# Substitutions in a helical minibinder against 3-hydroxyacyl-CoA dehydrogenase

The binder covered a largely helical surface of 3-hydroxyacyl-CoA dehydrogenase, an enzyme of fatty acid oxidation. Aliphatic and aromatic side chains lined this surface, with polar and charged groups among and around them. All structures and effects described here came from a structure prediction model rather than experiment, and real binding may differ.

Target sequence: MRTLTKVVHNFYRDTPGFIVNRLLVPYLVESVRLIERGDASPRDVDIAMKLGAGYPMGPFELLDYVGLDTTKFIMDGWHEKFPDNPLFNTSEKLTKLVEEGKLGVKSGEGFYSYKK

Starting binder, 64 residues: MSKEDIIRVLRMIISFLEEAIYQADEELEEDGISEDEEEYLEEAKEKLEDRKEEIEEEIEEAEQ

A model of the two together, with the target as the first chain:
């Protein structure tokens, strides 16, 4: 229990940055899972969240700005710490895009294309 | 997006990068980490810190 207690203590922080990340990272990865199921396109999801929830940027636009590799790195770390929590399950599509070097704006392509 | 929306998104990106750096630091402190894992994590952390600096410069430019 000491190792588990240490992990739980270090993981939960009450700063605004952690609270935003804790809610937003799973939201971003769940958005990818929605696309994996074929239920919507990235563009339709982004439009829906901007118009329906007032987000300044939709989840796939944000994924491309943050970097797919950065988001995957965070979620993989959370999944390792809490392997039984399905909220932290990874995404096969996200993993494949990262493996293909499609990292978002910084690489010129992610869910969208950013060629100059 | 407005100037304020751009800065808000950039600050969210900083927060993501800080979380990734925090996790890299946690993994580097784990008992039994191999030399290969240590080198990989240090390189990843350096790239994340470089990206964070780039985003901080973008915020400064947007605020001018």
């Amino acid at each position: 229990m000491r190792t588990l207690t240490k992990v739980v203590h270090n993981f939960y922080r009450d700063t605004p940055g952690f609270i935003v990340n804790r809610l937003l990272v799973p939201y971003l990865v769940e958005s990818v899972r929605l696309i994996e199921r074929g239920d919507a396109s990235p563009r339709d999801v982004d439009i829906a969240m901007k118009l329906g929830a007032g987000y300044p940027m939709g989840p796939f636009e944000l994924l491309d700005y943050v970097g797919l590799d950065t988001t995957k790195f965070i979620m993989d770390g959370w999944h390792e710490k809490f392997p039984d929590n399905p909220l932290f399950n990874t995404s096969e599509k996200l993993t494949k895009l990262v493996e293909e070097g499609k990292l978002g704006v910084k690489s010129g392509e992610g869910f969208y294309s950013y060629k100059k | 997006m407005s100037k304020e929306d751009i800065i808000r998104v950039l600050r969210m990106i900083i927060s993501f990068l800080e979380e990734a750096i925090y996790q890299a630091d946690e993994e580097l402190e784990e008992d039994g980490i191999s030399e290969d894992e240590e080198e990989y994590l240090e390189e990843a952390k350096e790239k994340l810190e470089d990206r964070k600096e780039e985003i901080e410069e973008e915020i400064e430019e947007a605020e001018q």

The binder's first helix supplied most of the contacts, and its second helix reached the target's Phe73. Each step below changed the binder and was compared with the parent sequence, meaning the best design up to that point.

## Step 1: serine in place of Glu27

This substitution was predicted to be neutral, and the parent sequence was kept. Glu27, in the first helix, lay near the like-charged target Glu80. Serine removed that pairing but made no lasting contact, and binder Gln23 lost its hydrogen bond to the target.

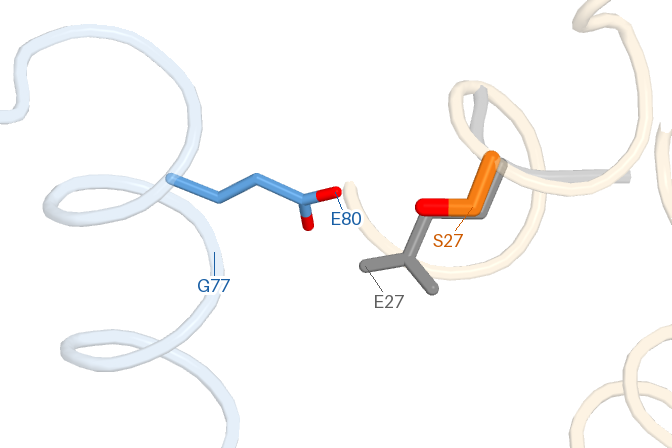
Serine in place of Glu27 near target Gly77 and Glu80, with the old side chain gray, the new one orange and target residues blue. Each close-up shows one of several predicted models, with close polar atoms joined by dashes; the text follows the consensus of the predictions, so the two can differ.

## Step 2: glutamine in place of Ile13

The calculation neither favored nor disfavored this change, so it was not retained. Like isoleucine, glutamine lay against target Tyr65 and Val66, suggesting that its methylene groups could cover this patch despite the polar tip.

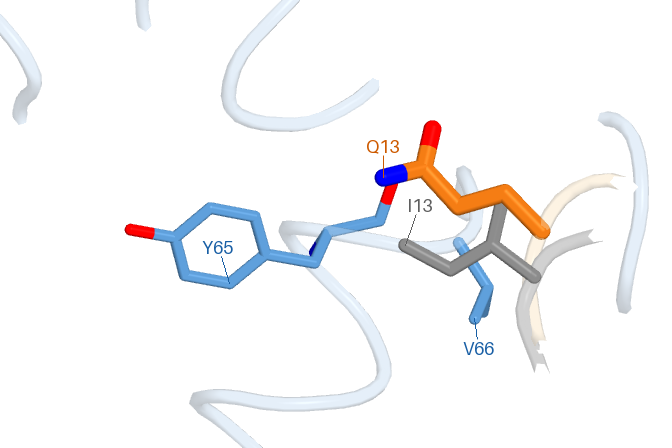
Glutamine in place of Ile13, with target Tyr65 and Val66.

## Step 3: tryptophan in place of Glu19

Tryptophan was expected to reduce affinity and was dropped. Glu19, in the first helix, had formed a salt bridge with target Arg13, a hydrogen bond with Trp78 and contacts with Ile74. The variant could not be placed reliably, perhaps because a bulky indole suited this partly polar site poorly.

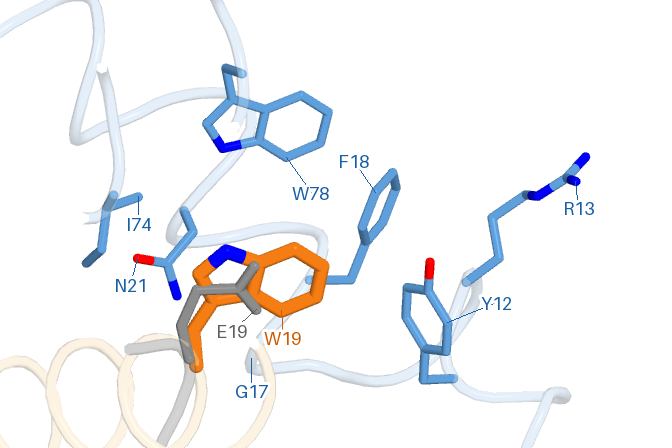
Tryptophan in place of Glu19, with target Arg13, Asn21, Ile74 and Trp78.

## Step 4: glutamate in place of Met1, leucine in place of Ile13

The pair was computed to be strongly unfavorable and was discarded. The binder's terminal Met1 had rested on target Pro56 and Met57, and its Ile13 on Tyr65 and Val66. The variant's position was uncertain, and neither the new charge nor the altered branching could be singled out.

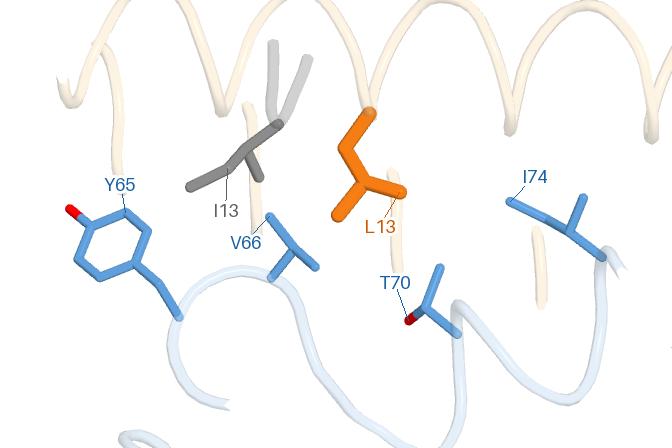
Leucine in place of Ile13, with target Tyr65, Val66, Thr70 and Ile74.

## Step 5: methionine in place of Leu41

The predicted effect was neutral, leaving the parent sequence unchanged. Both hydrophobic side chains reached from the second helix to target Phe73, apparently serving equally well.

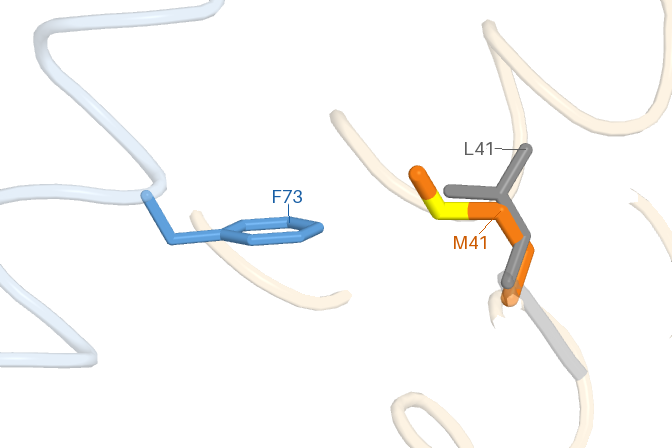
Methionine in place of Leu41, with target Phe73.

## Step 6: valine in place of Gln23

Valine was predicted to boost binding, and this variant became the parent sequence. Gln23, in the first helix, had hydrogen-bonded to the backbone of target Ile74, whereas valine settled against Phe73. A compact nonpolar group may have been worth more here than a hydrogen bond that water could also supply.

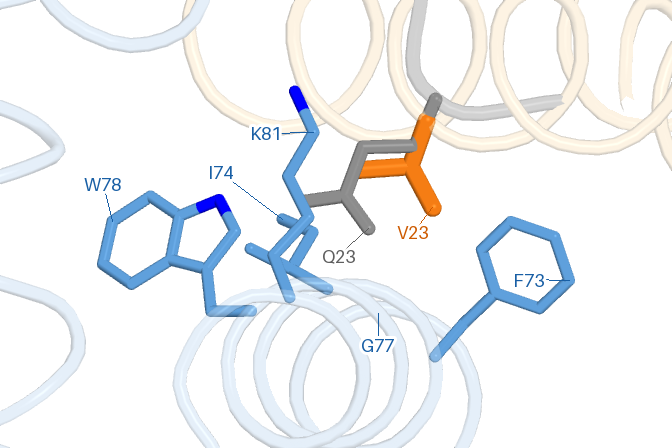
Valine in place of Gln23, with target Phe73, Ile74 and Gly77.

## Step 7: tryptophan in place of Phe16

The calculation strongly disfavored this substitution, which was rejected. Phe16, midway along the first helix, had nestled among target Leu24, Val25, Leu28, Val66 and Ile74. No dependable binding arrangement emerged with tryptophan, whose larger ring probably overfilled that hydrophobic pocket.

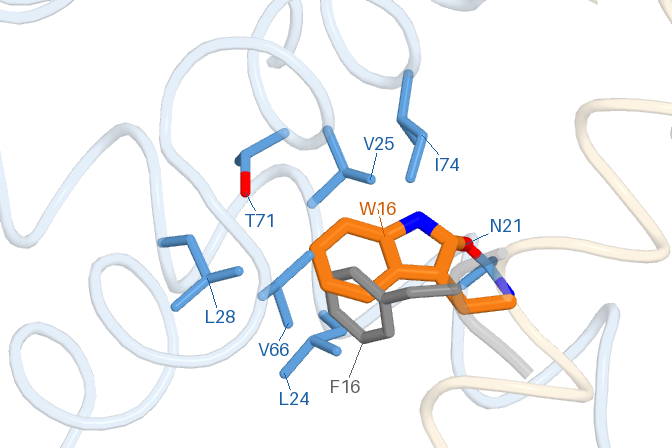
Tryptophan in place of Phe16, with target Leu24, Val25, Leu28, Val66 and Ile74.

## Step 8: glutamine in place of Glu19, aspartate in place of Arg51

Together these were expected to enhance affinity, and both entered the parent sequence. Glutamine gave up the bonds to target Arg13 and Trp78 but still lay against Ile74 and Trp78, adding contact with Phe18 and a hydrogen bond to Asn21. Binder Tyr22 also gained contact with target Phe18.

In the second helix, Arg51 had grazed target Tyr65, while aspartate grazed Lys106. The richer contacts pointed to glutamine, but its contribution was not isolated.

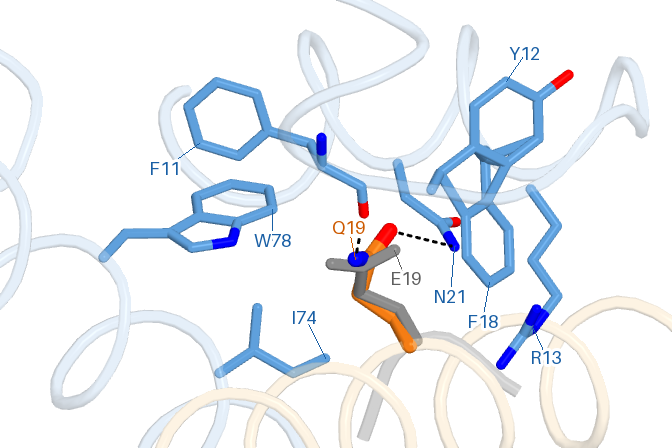
Glutamine in place of Glu19, with target Arg13, Phe18, Asn21, Ile74 and Trp78.

## Step 9: glutamine in place of Ala20, arginine in place of Glu30

This combination was predicted to be highly deleterious and was set aside. Ala20, in the first helix, had sat against target Phe73 and Ile74, and the binder's loop residue Glu30 near target Glu80. The variant had no reliable placement. Crowding by glutamine was plausible, though arginine could also have contributed.

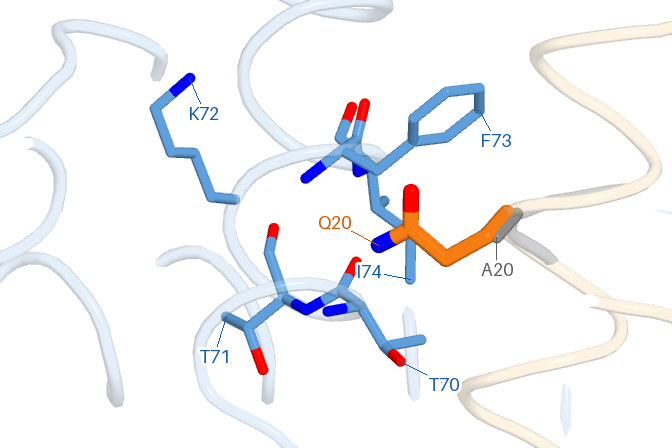
Glutamine in place of Ala20, laid onto the parent's pose, with target Thr70, Phe73 and Ile74.

## Step 10: leucine in place of Ser15

Leucine was computed to be unfavorable, so serine stayed in the first helix. The new side chain touched target Gly17, and the backbone hydrogen bond to Asn21 survived. However, both the serine hydroxyl's bond and binder Gln19's bond to that asparagine disappeared, which likely outweighed the added packing.

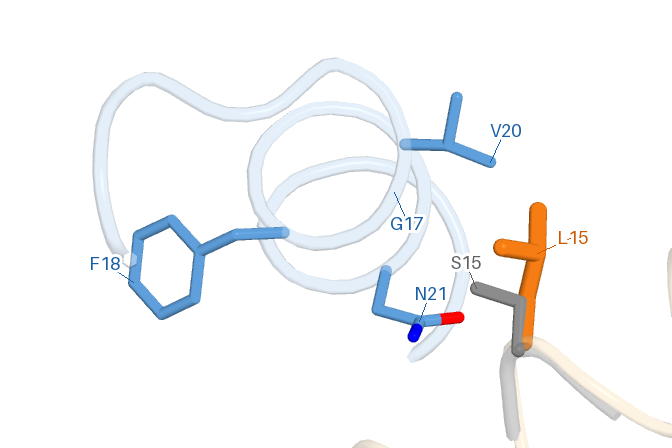
Leucine in place of Ser15, with target Gly17 and Asn21.

## Step 11: aspartate in place of Met12, phenylalanine in place of Leu17

These first-helix substitutions were predicted to diminish binding sharply and were not kept. Met12 had contacted target Leu62, and Leu17 had only brushed Thr70. The modelled complex was too uncertain to show whether a charge beside nonpolar surface or the bulky ring was responsible.

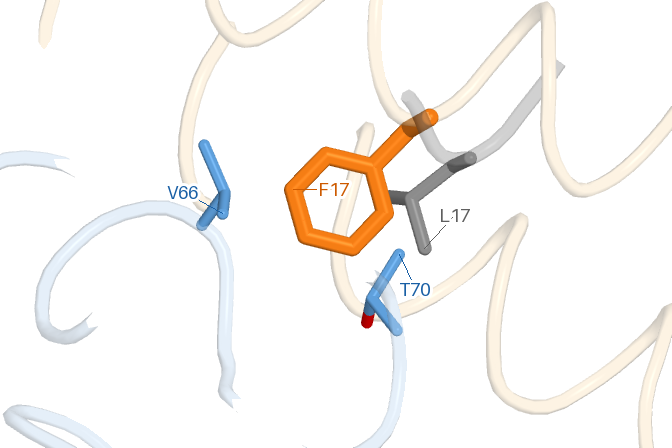
Phenylalanine in place of Leu17, with target Val66 and Thr70.

## Step 12: aspartate in place of Glu18, glycine in place of Ala20

The pair was strongly disfavored by the calculation and was abandoned. In the first helix, aspartate made firmer contact with target Phe18 than glutamate had, but glycine scarcely reached Phe73 and Ile74. Losing alanine's methyl group may have left a gap, and both substitutions tend to weaken helices.

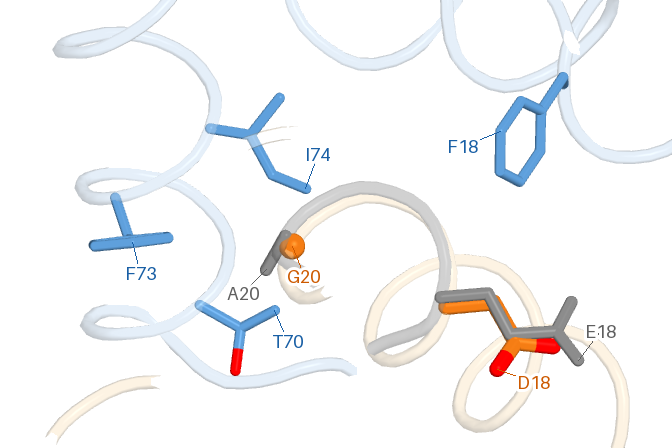
Aspartate in place of Glu18 and glycine in place of Ala20, with target Phe18, Phe73 and Ile74.

## Step 13: lysine in place of Ala20

Lysine was expected to reduce affinity greatly and was rejected. The model could no longer position the binder with confidence. Made alone, this change suggested that the space against target Phe73 and Ile74 suited a methyl group but not a long, charged chain, consistent with both earlier variants here.

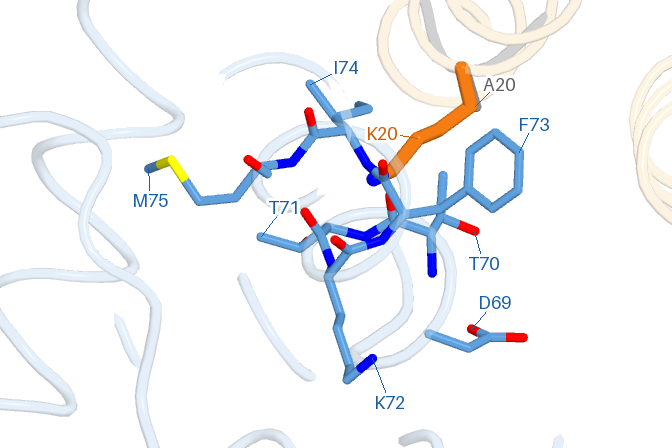
Lysine in place of Ala20, laid onto the parent's pose, with target Thr70, Phe73 and Ile74.

## Step 14: lysine in place of Glu27

This charge reversal was predicted to be neutral and was not carried forward. Lysine formed a salt bridge with target Glu80, replacing a like-charge pairing. As with serine earlier, charge seemed to matter little here, possibly because water screened it.

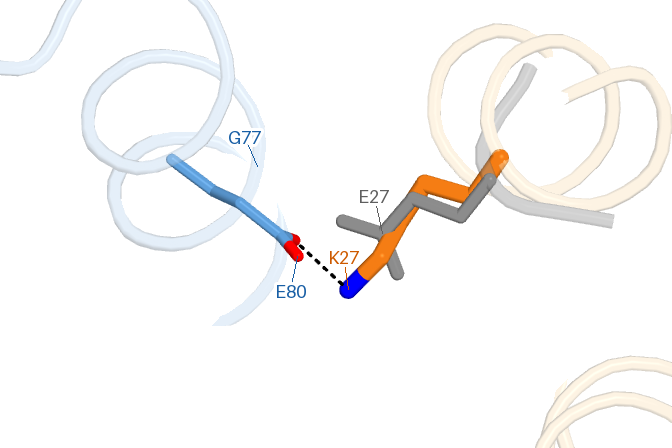
Lysine in place of Glu27, with target Gly77 and Glu80.

## Step 15: glutamine in place of Met12, arginine in place of Glu37

Predicted to be beneficial, this pair was adopted into the parent sequence. Glutamine traded methionine's contact with target Leu62 for a hydrogen bond to Asn21. Position 37, in the second helix, had no persistent target contact before or after. Binder Val23 shifted from target Phe73 to Gly77, while binder Leu48 reached Phe73. The new hydrogen bond may have helped, although neither substitution was tested alone.

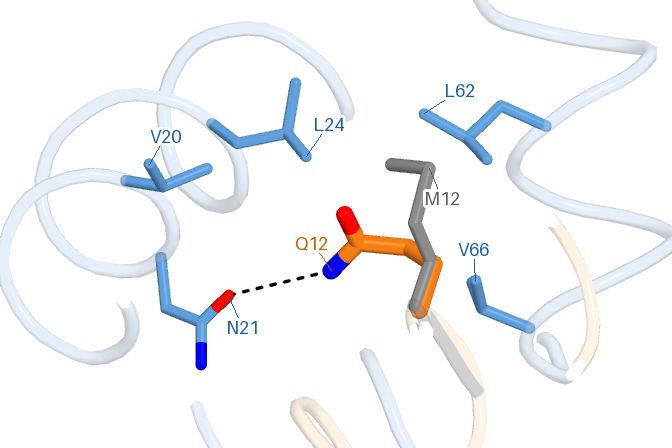
Glutamine in place of Met12, with target Asn21, Leu24 and Leu62.

## Step 16: leucine in place of Ala44

The calculation disfavored leucine, and alanine remained. Both touched target Phe73 from the second helix. With leucine, however, binder Val9, Val23 and Leu48 lost their respective contacts with target Tyr65, Gly77 and Phe73, while the binder's amino-terminal end met Pro56 and Met57. The extra bulk may have tilted the binder.

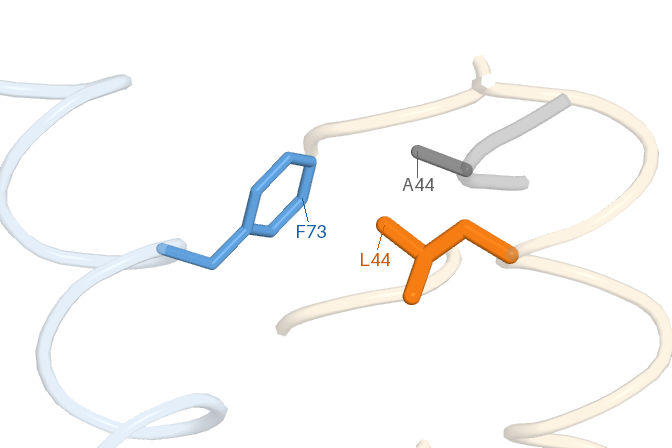
Leucine in place of Ala44, with target Phe73.

## Step 17: arginine in place of Ile13, asparagine in place of Ser15

The two were computed to be unfavorable and were dropped. Arginine kept isoleucine's contact with target Val66 but lost Tyr65. Asparagine, like leucine before it, preserved only the backbone hydrogen bond to target Asn21. Either loss could have mattered.

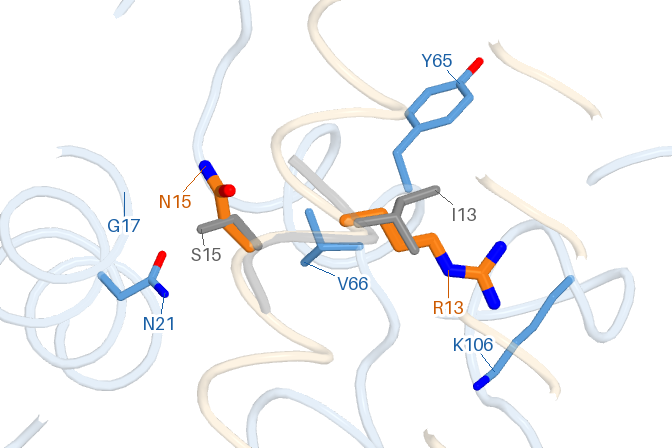
Arginine in place of Ile13 and asparagine in place of Ser15, with target Asn21, Tyr65 and Val66.

## Step 18: arginine in place of Ile13, alanine in place of Leu41

This variant was predicted to diminish binding, so the parent sequence stood. Arginine again missed target Tyr65 and now approached the like-charged Lys106. Alanine lost leucine's slight contact with target Phe73. A new salt bridge from binder Arg37 to target Glu80 apparently did not compensate.

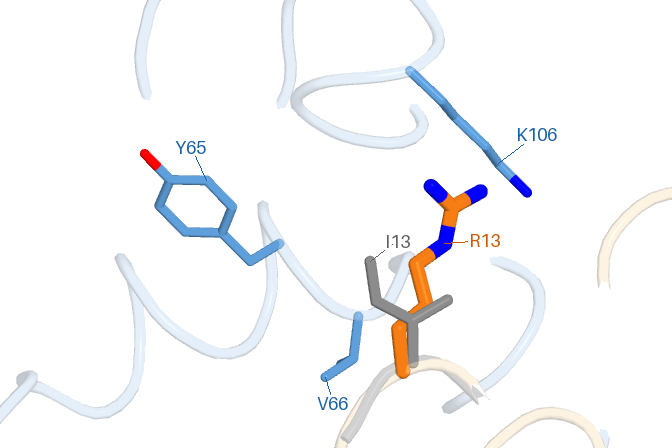
Arginine in place of Ile13, with target Tyr65, Val66 and Lys106.

## Step 19: tyrosine in place of Leu17

Tyrosine was expected to reduce affinity and was not retained. It lay against target Thr70, which leucine had only skimmed, and hydrogen-bonded to the backbone of Val66. Binder Leu48 lost contact with target Phe73, but the contacts did not clearly explain the outcome.

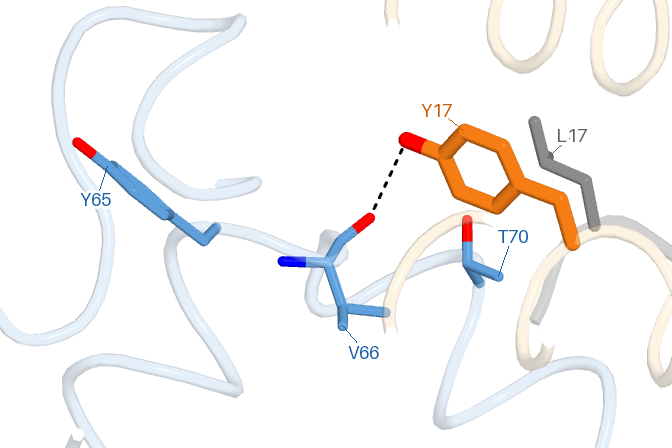
Tyrosine in place of Leu17, with target Tyr65, Val66 and Thr70.

## The resulting design

The best design came from step 15 and carried Gln12, Gln19, Val23, Arg37 and Asp51. It was predicted to be far more favorable than the starting binder, with a confidently modelled interface.

Final binder: MSKEDIIRVLRQIISFLEQAIYVADEELEEDGISEDREEYLEEAKEKLEDDKEEIEEEIEEAEQ

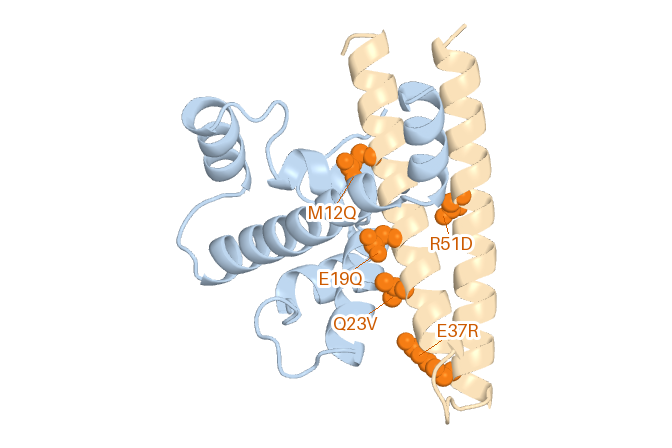
The final complex, with the target pale blue, the binder pale orange and side chains differing from the start as orange spheres.

## What this target wants from a binder

The predictions favored phenylalanine at binder position 16, filling the pocket formed by target Leu24, Val25, Leu28, Val66 and Ile74. Along the target helix bearing Phe73 and Ile74, they favored compact nonpolar residues: alanine at binder positions 20 and 44, and valine at 23. Binder position 13 accepted isoleucine or glutamine, both of which covered target Tyr65 and Val66.

Target Asn21 was the polar anchor, hydrogen-bonded by binder Gln12, Ser15 and Gln19. Uncharged polar side chains were favored there, although each glutamine arrived with a second substitution.

The calculations argued against tryptophan at binder positions 16 and 19, leucine at 15 and 44, tyrosine at 17 and lysine at 20. Less directly, since these were tried only in pairs, they disfavored glycine or glutamine at 20 and arginine at 13. Changing the charge at binder position 27 brought no predicted gain, even with a salt bridge to target Glu80.